Side-chain replacements in a nanobody directed at a fungal DUF3253 domain

The target was a DUF3253 domain-containing protein from Botryosphaeriales, with the sequence: MASVDPLRRRLDALLSARTYPKSICPSEVARALTAQDLAFHGAAHWRDLMPDIRARLWQMRVRGEVDILQRGEPIARHVALEDIKGPIRARRVKVAEGS

The starting nanobody, numbered sequentially like the target, was: QVQLVESGGGLVQAGGSLRLSCAASRSTFTINLMGWYRQAPGKQRELVADISSDGKTVYADSVKGRFTIARDNAKNTAYLQMNSLKPEDTAVYYCNARIYGGVYLALWGQGTQVTVSS

Here is the predicted structure of the unmutated complex.
Amino acid sequence: MASVDPLRRRLDALLSARTYPKSICPSEVARALTAQDLAFHGAAHWRDLMPDIRARLWQMRVRGEVDILQRGEPIARHVALEDIKGPIRARRVKVAEGS
Amino acid sequence: QVQLVESGGGLVQAGGSLRLSCAASRSTFTINLMGWYRQAPGKQRELVADISSDGKTVYADSVKGRFTIARDNAKNTAYLQMNSLKPEDTAVYYCNARIYGGVYLALWGQGTQVTVSS
Repeated sequence: MASVDPLRRRLDALLSARTYPKSICPSEVARALTAQDLAFHGAAHWRDLMPDIRARLWQMRVRGEVDILQRGEPIARHVALEDIKGPIRARRVKVAEGS
Repeated sequence: QVQLVESGGGLVQAGGSLRLSCAASRSTFTINLMGWYRQAPGKQRELVADISSDGKTVYADSVKGRFTIARDNAKNTAYLQMNSLKPEDTAVYYCNARIYGGVYLALWGQGTQVTVSS
């Protein structure tokens, strides 16, 4: 059953709208939230949701739905989220046609 | 077009073993990563195990020590040995490959049912 979670909706929309090979950063998702969205999530400021956004992107990576990138390249599969240093970006995985 | 040909799977009693195979056809490209995801009814798909072309592996915590992934780069084939199977391992297992053909692409198999009876 589809969630009405504003954060998930915004995250999915930005990932889908970004043309491959371009990516999004987590702050783009957070800054796109309205005051109503922030209130829904119990956040006073968009920065409060950055850990949640990073965690959601990680779960999408575990499901094979996105790549998490640093310096334009997907991070190594064995690297855990808590061990990543520096900015990340995310990009929807491109699935081969006709496969 | 590159296709994944899956084999293995089926019905097994708890404690038993199964071996899944996945071969990439028409592979003039480097197969960066091969592996399996699984999806049980009502659950989201999850990574089970994968293996890179240089042999590095990743396993889900729930299968560590019970499942072993290997690959034969000459045949572009990966194998998942599943030992000490539990009813909780019941799922459709999907082969997945990541290839480079100018961009990084994912390939998905059709899926193989694995059913573990108690």

All structures and effects on binding were computed, and none was measured.

The first mutant was T30S+Y104R. Binder T30, in CDR1, had no persistent contact, whereas Y104, in CDR3, lay against target P74 and formed a backbone hydrogen bond with target Y20. Engagement was predicted to be severely impaired, and the starting design remained the incumbent. No reliable pose emerged. Arginine may have been a poor substitute for a ring resting on proline, although the replacements were not tested separately.

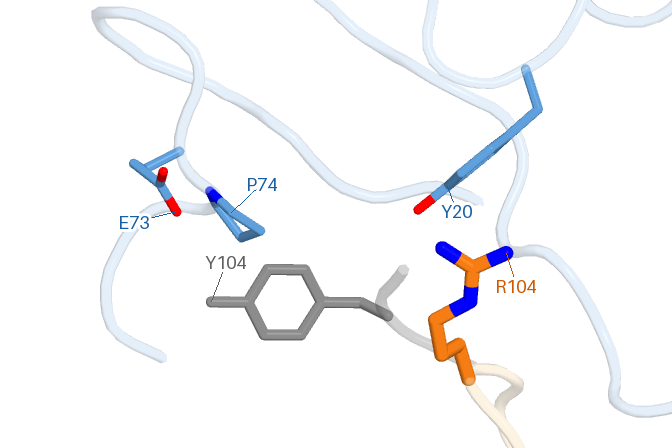
Y104R overlaid on the incumbent's pose near target Y20, E73 and P74, with the old side chain gray, the new one orange and target residues blue. Only one of the repeated predictions is pictured each time, with dashes for its possible hydrogen bonds; the text counts only contacts that most of the models share.

In D50W+L107D, the CDR2 residue D50 had formed a salt bridge with target R77, and L107 of CDR3 had only grazed target A96 and S99. Predicted binding was impaired, and the mutant could not be placed with confidence. Tryptophan removed the negative charge facing R77, a plausible cost.

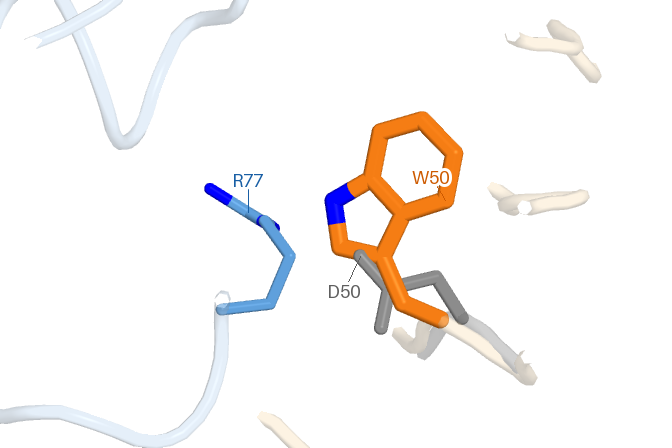
D50W overlaid on the incumbent's pose beside target R77.

L33P+L105F+A106Y altered L33, which rested on target R77, and the CDR3 pair L105 and A106, which met target K94 and A96 through packing and backbone hydrogen bonds, respectively. The combination was predicted to disfavor complex formation strongly, and its pose was uncertain. Two aromatic rings may have crowded the closely paired backbones, or proline may have distorted CDR1.

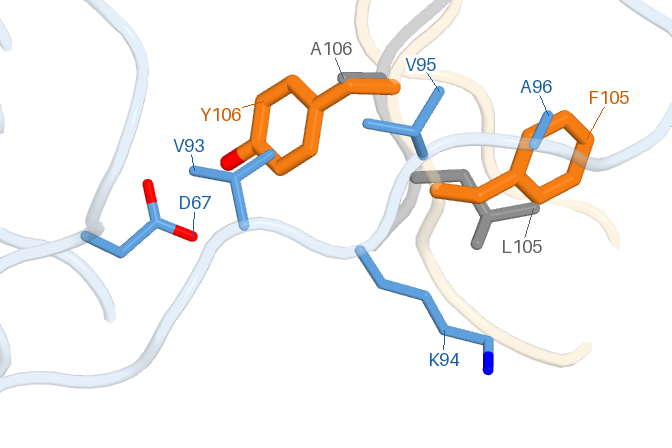
A106Y and L105F overlaid on the incumbent's pose near target D67 and V93 to A96.

R98L+V103A changed two CDR3 residues: R98 had formed a salt bridge with target D67 and lain against target V93, while V103 had touched target Y20. A large reduction in affinity was predicted, with no dependable pose. Leucine could not pair with an aspartate, and alanine offered less surface to the tyrosine, so either might have contributed.

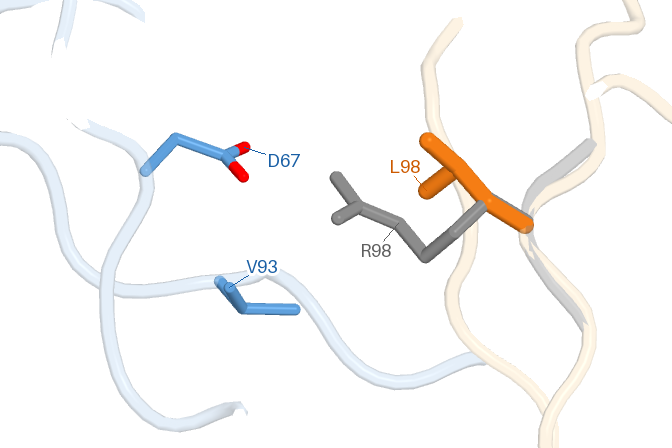
R98L overlaid on the incumbent's pose beside target D67 and V93.

D50E+V58P+R98K retained the charges of the residues bridging to target R77 and D67, while replacing V58, which sat against target R77 and H78 from CDR2. Engagement was expected to be greatly weakened, and no convincing complex formed in the model. The salt bridges may have required particular geometry, but proline could equally have disturbed the backbone.

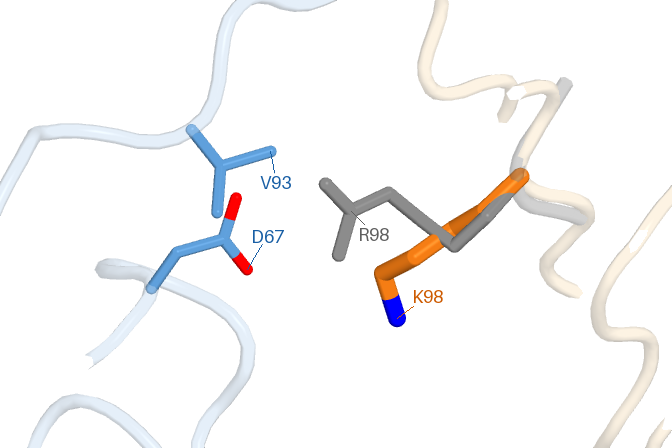
R98K overlaid on the incumbent's pose beside target D67 and V93.

V58Q+R98K again changed the valine facing target R77 and H78 and the arginine paired with target D67. Predicted binding was much poorer, and the pose was unresolved. The recurrence of R98K suggested that lysine could not reproduce the broad hydrogen-bonding group of arginine, though glutamine at 58 remained a possible cause.

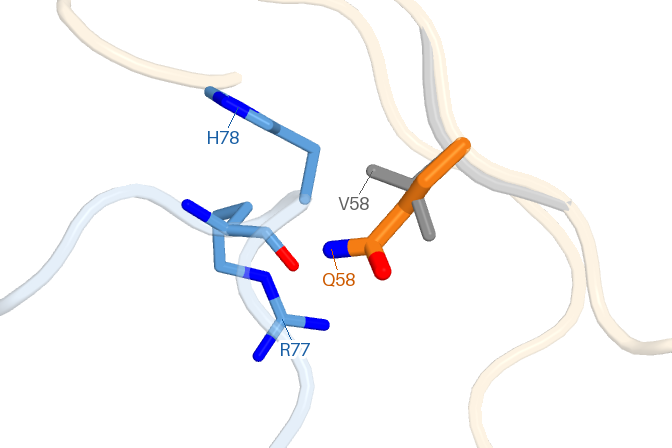
V58Q overlaid on the incumbent's pose beside target R77 and H78.

R98M+Y104T+L105T replaced the CDR3 side chains that met target D67 and V93, P74, and K94 and A96, respectively. It was predicted to disfavor complex formation heavily and gave no trustworthy pose. Losing a charge along with much of the loop's nonpolar surface probably left too little to hold the target.

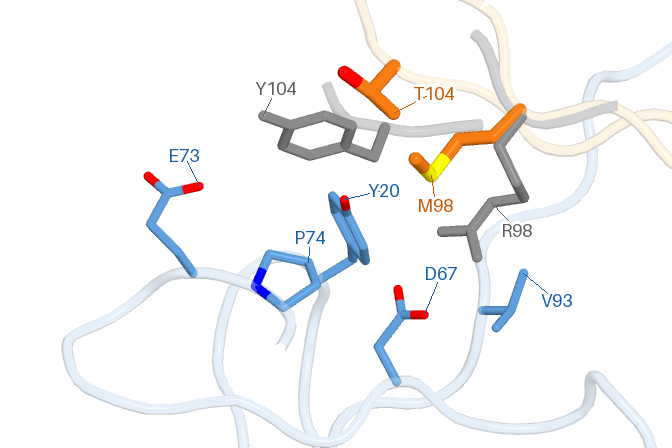
Y104T and R98M overlaid on the incumbent's pose near target Y20, D67, E73, P74 and V93.

D50F+A106G changed the acidic partner of target R77 and the alanine whose backbone bonded to target K94 and A96. Computed affinity fell, and the binder's position was uncertain. Glycine could in principle keep those bonds, but its flexibility may have loosened them, while phenylalanine could not form the salt bridge.

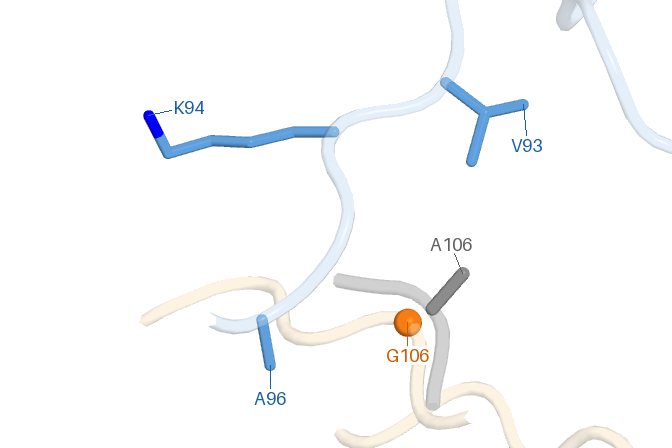
A106G overlaid on the incumbent's pose near target V93, K94 and A96.

L33F+D50F+V103W placed aromatic residues at two positions contacting target R77 and one contacting target Y20. Engagement was predicted to be severely impaired, again without a credible pose. Crowding and lost charge around R77 were possible causes, so the result said little about tryptophan at 103 itself.

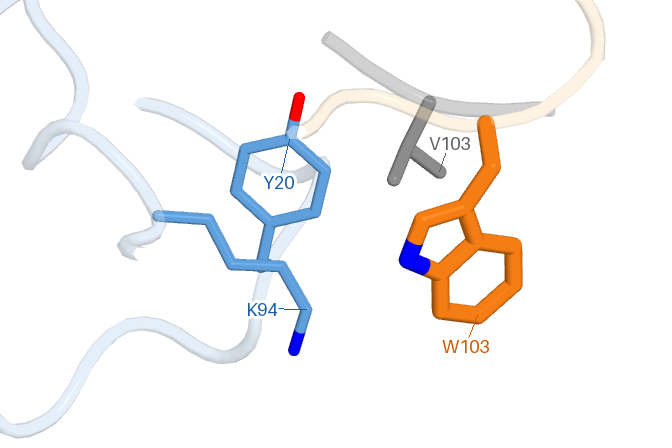
V103W overlaid on the incumbent's pose near target Y20 and K94.

V58A+Y100S+V103E changed the valine against target R77 and H78, a CDR3 tyrosine with no lasting contact, and the valine against target Y20. Predicted binding improved, and this mutant became the incumbent. E103 kept the packing on Y20, took over the backbone hydrogen bond to it from binder Y104, and formed a salt bridge with target K94. A58 touched only R77, and S100 stayed out of contact. Target R77 also gained a hydrogen bond from binder Y37 and packing from D50, but drew near the like charge of binder R98. The new interactions at 103 offered a likely, though unisolated, explanation.

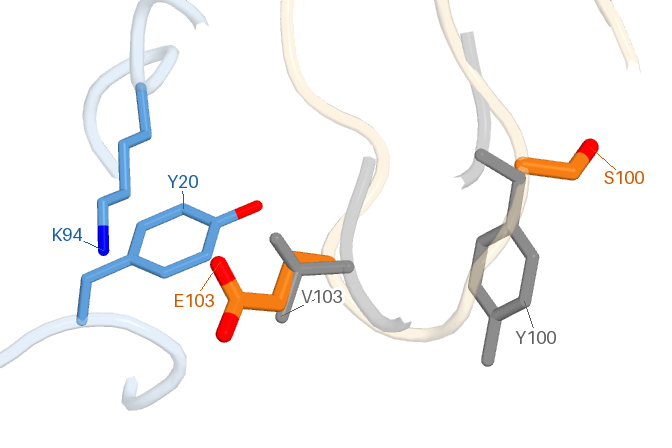
V103E and Y100S, shown with target Y20 and K94.

E103F+L107V replaced that glutamate, engaged with target Y20 and K94, and a leucine that now rested on target A96. The pair was predicted to favor complex formation and was carried forward. F103 gave up the salt bridge but kept the backbone bond and packed against both Y20 and target P21, while binder L105 also reached Y20. V107 only brushed target A96 and S99, and the recent gains around R77, along with its approach to R98, disappeared. An aromatic ring apparently suited the tyrosine and proline surface well enough to make the charge dispensable.

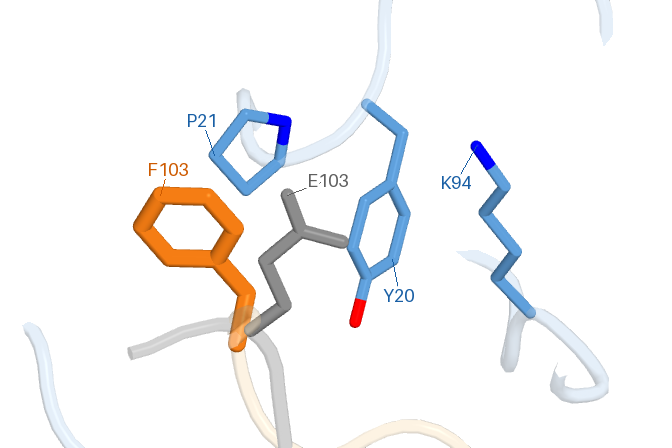
E103F, shown with target Y20, P21 and K94.

L33D+V107T changed the leucine against target R77 and the valine at the edge of target A96 and S99. Affinity was predicted to rise, making this mutant the incumbent. D33 scarcely reached R77, and T107 had no stable contact. Elsewhere, F103 added a backbone hydrogen bond to target R91, and R77 once more lay against binder D50 and near R98. The new residues' own contacts did not explain the gain, although added negative charge near two arginines may have helped.

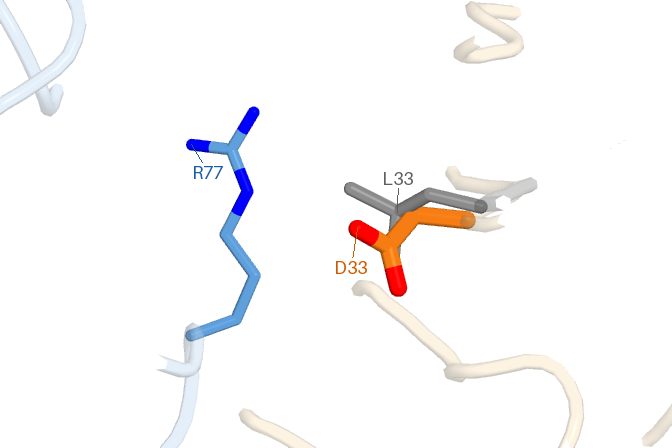
L33D, shown with target R77.

A58V+F103V restored two starting residues. A58 had by then only skimmed target R77 and H78, whereas F103 had packed on target Y20 and P21 and bonded through its backbone to target Y20 and R91. Predicted engagement was impaired, so the incumbent stood. V58 rested on H78, and V103 kept only the packing on Y20. Binder Y104 regained its backbone bond to Y20, but L105 lost touch with that residue. These changes supported the inference that the phenylalanine helped seat CDR3.

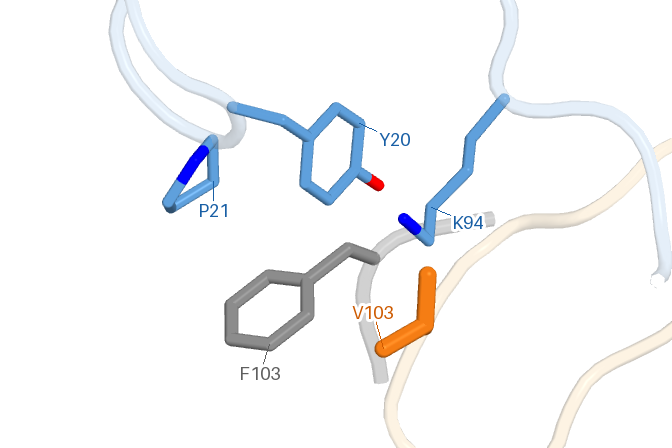
F103V, shown with target Y20, P21 and K94.

R98T+L105F replaced the arginine contacting target D67 and V93 and the leucine lying against target Y20, K94 and A96. Predicted binding was greatly impaired, with no reliable pose. Any relief of repulsion from target R77 seemingly failed to offset the loss of the salt bridge or the added bulk at 105.

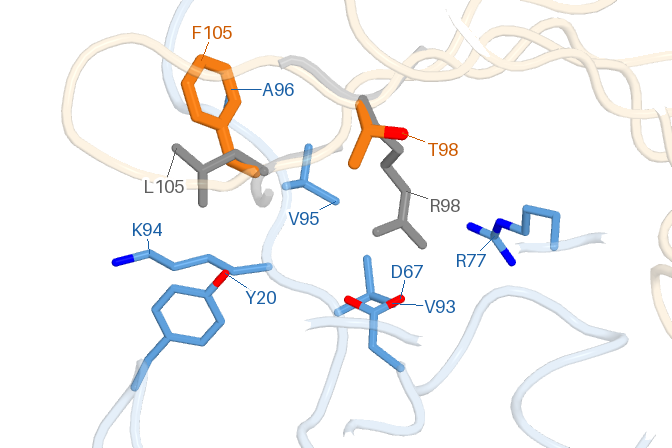
L105F and R98T overlaid on the incumbent's pose near target Y20, D67, R77 and V93 to A96.

Y104F+L105N changed the tyrosine now resting on target D67 and P74 and the leucine against target Y20, K94 and A96. It was predicted to disfavor complex formation strongly. F104 moved onto target K94, V95 and A96, while N105 touched target Y20 and V93 and hydrogen-bonded to D67 and the K94 backbone. Binder F103 lost its hold on target Y20 and P21. The loop appeared to have slipped out of register, and the new polar bonds evidently did not compensate.

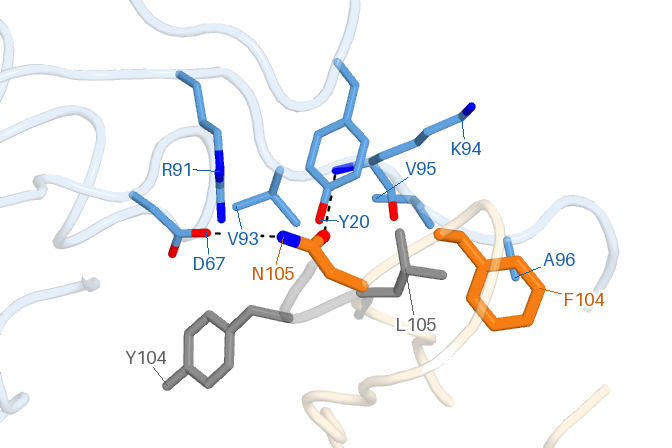
L105N and Y104F, shown with target Y20, D67, R91 and V93 to A96.

D50W+Y104H replaced the aspartate lying against target R77 and the tyrosine against target D67 and P74. Modelled affinity was reduced, and the mutant was not retained. W50 still packed on R77, and H104 kept P74 and hydrogen-bonded to target E73, but its contact with D67 was gone, as was the backbone bond from binder F103 to target R91. Either the missing negative charge or the smaller ring could have been responsible.

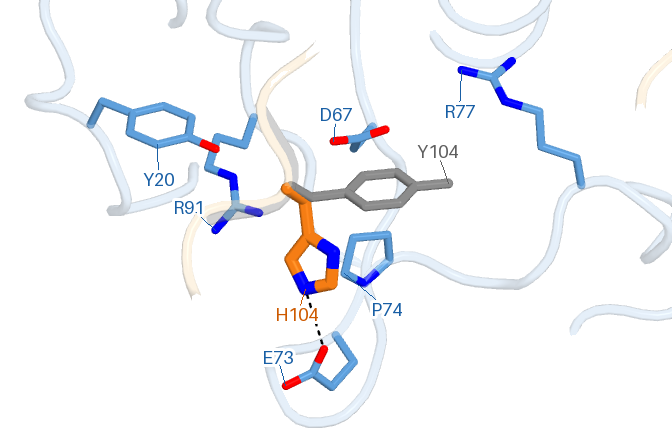
Y104H, shown with target Y20, D67, E73, P74, R77 and R91.

The best design overall was thus the incumbent established by L33D+V107T, which differed from the start by L33D+V58A+Y100S+V103F+L107T. Its predicted binding was far better than that of the starting nanobody, although its interface was modelled with only moderate confidence. Its sequence was: QVQLVESGGGLVQAGGSLRLSCAASRSTFTINDMGWYRQAPGKQRELVADISSDGKTAYADSVKGRFTIARDNAKNTAYLQMNSLKPEDTAVYYCNARISGGFYLATWGQGTQVTVSS

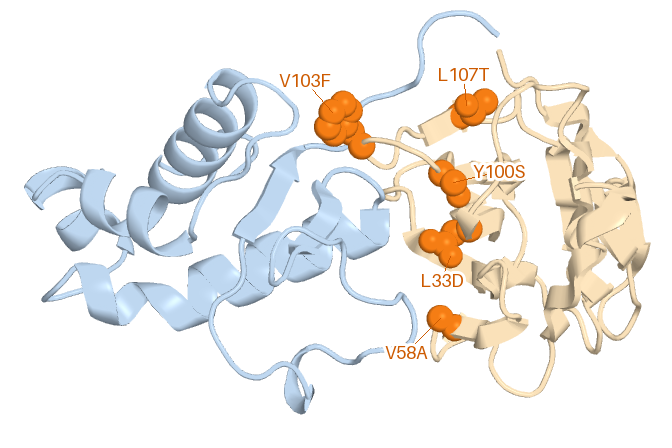
The final complex, with the target pale blue, the binder pale orange and the side chains differing from the start as orange spheres.

The predictions favored a binder anchored largely through CDR3, with arginine at 98 to pair with target D67, phenylalanine at 103 to cover target Y20 and P21, and tyrosine at 104 against target D67 and P74. Leucine at 105 and alanine at 106 suited target K94 and A96, the first by packing and the second by backbone pairing. The framework residues Y37, Q44, R45 and L47, never varied, held target V62 to G64. Around target R77, the favored residues were aspartate at binder positions 33 and 50 and a small side chain at 58, while positions 100 and 107 tolerated small polar residues. Because replacements always came in combination, each preference remained an inference. On that basis, the predictions argued against replacing R98, even with lysine, against aromatic residues or proline near target R77, and against changing the size or polarity of binder residues 104 to 106.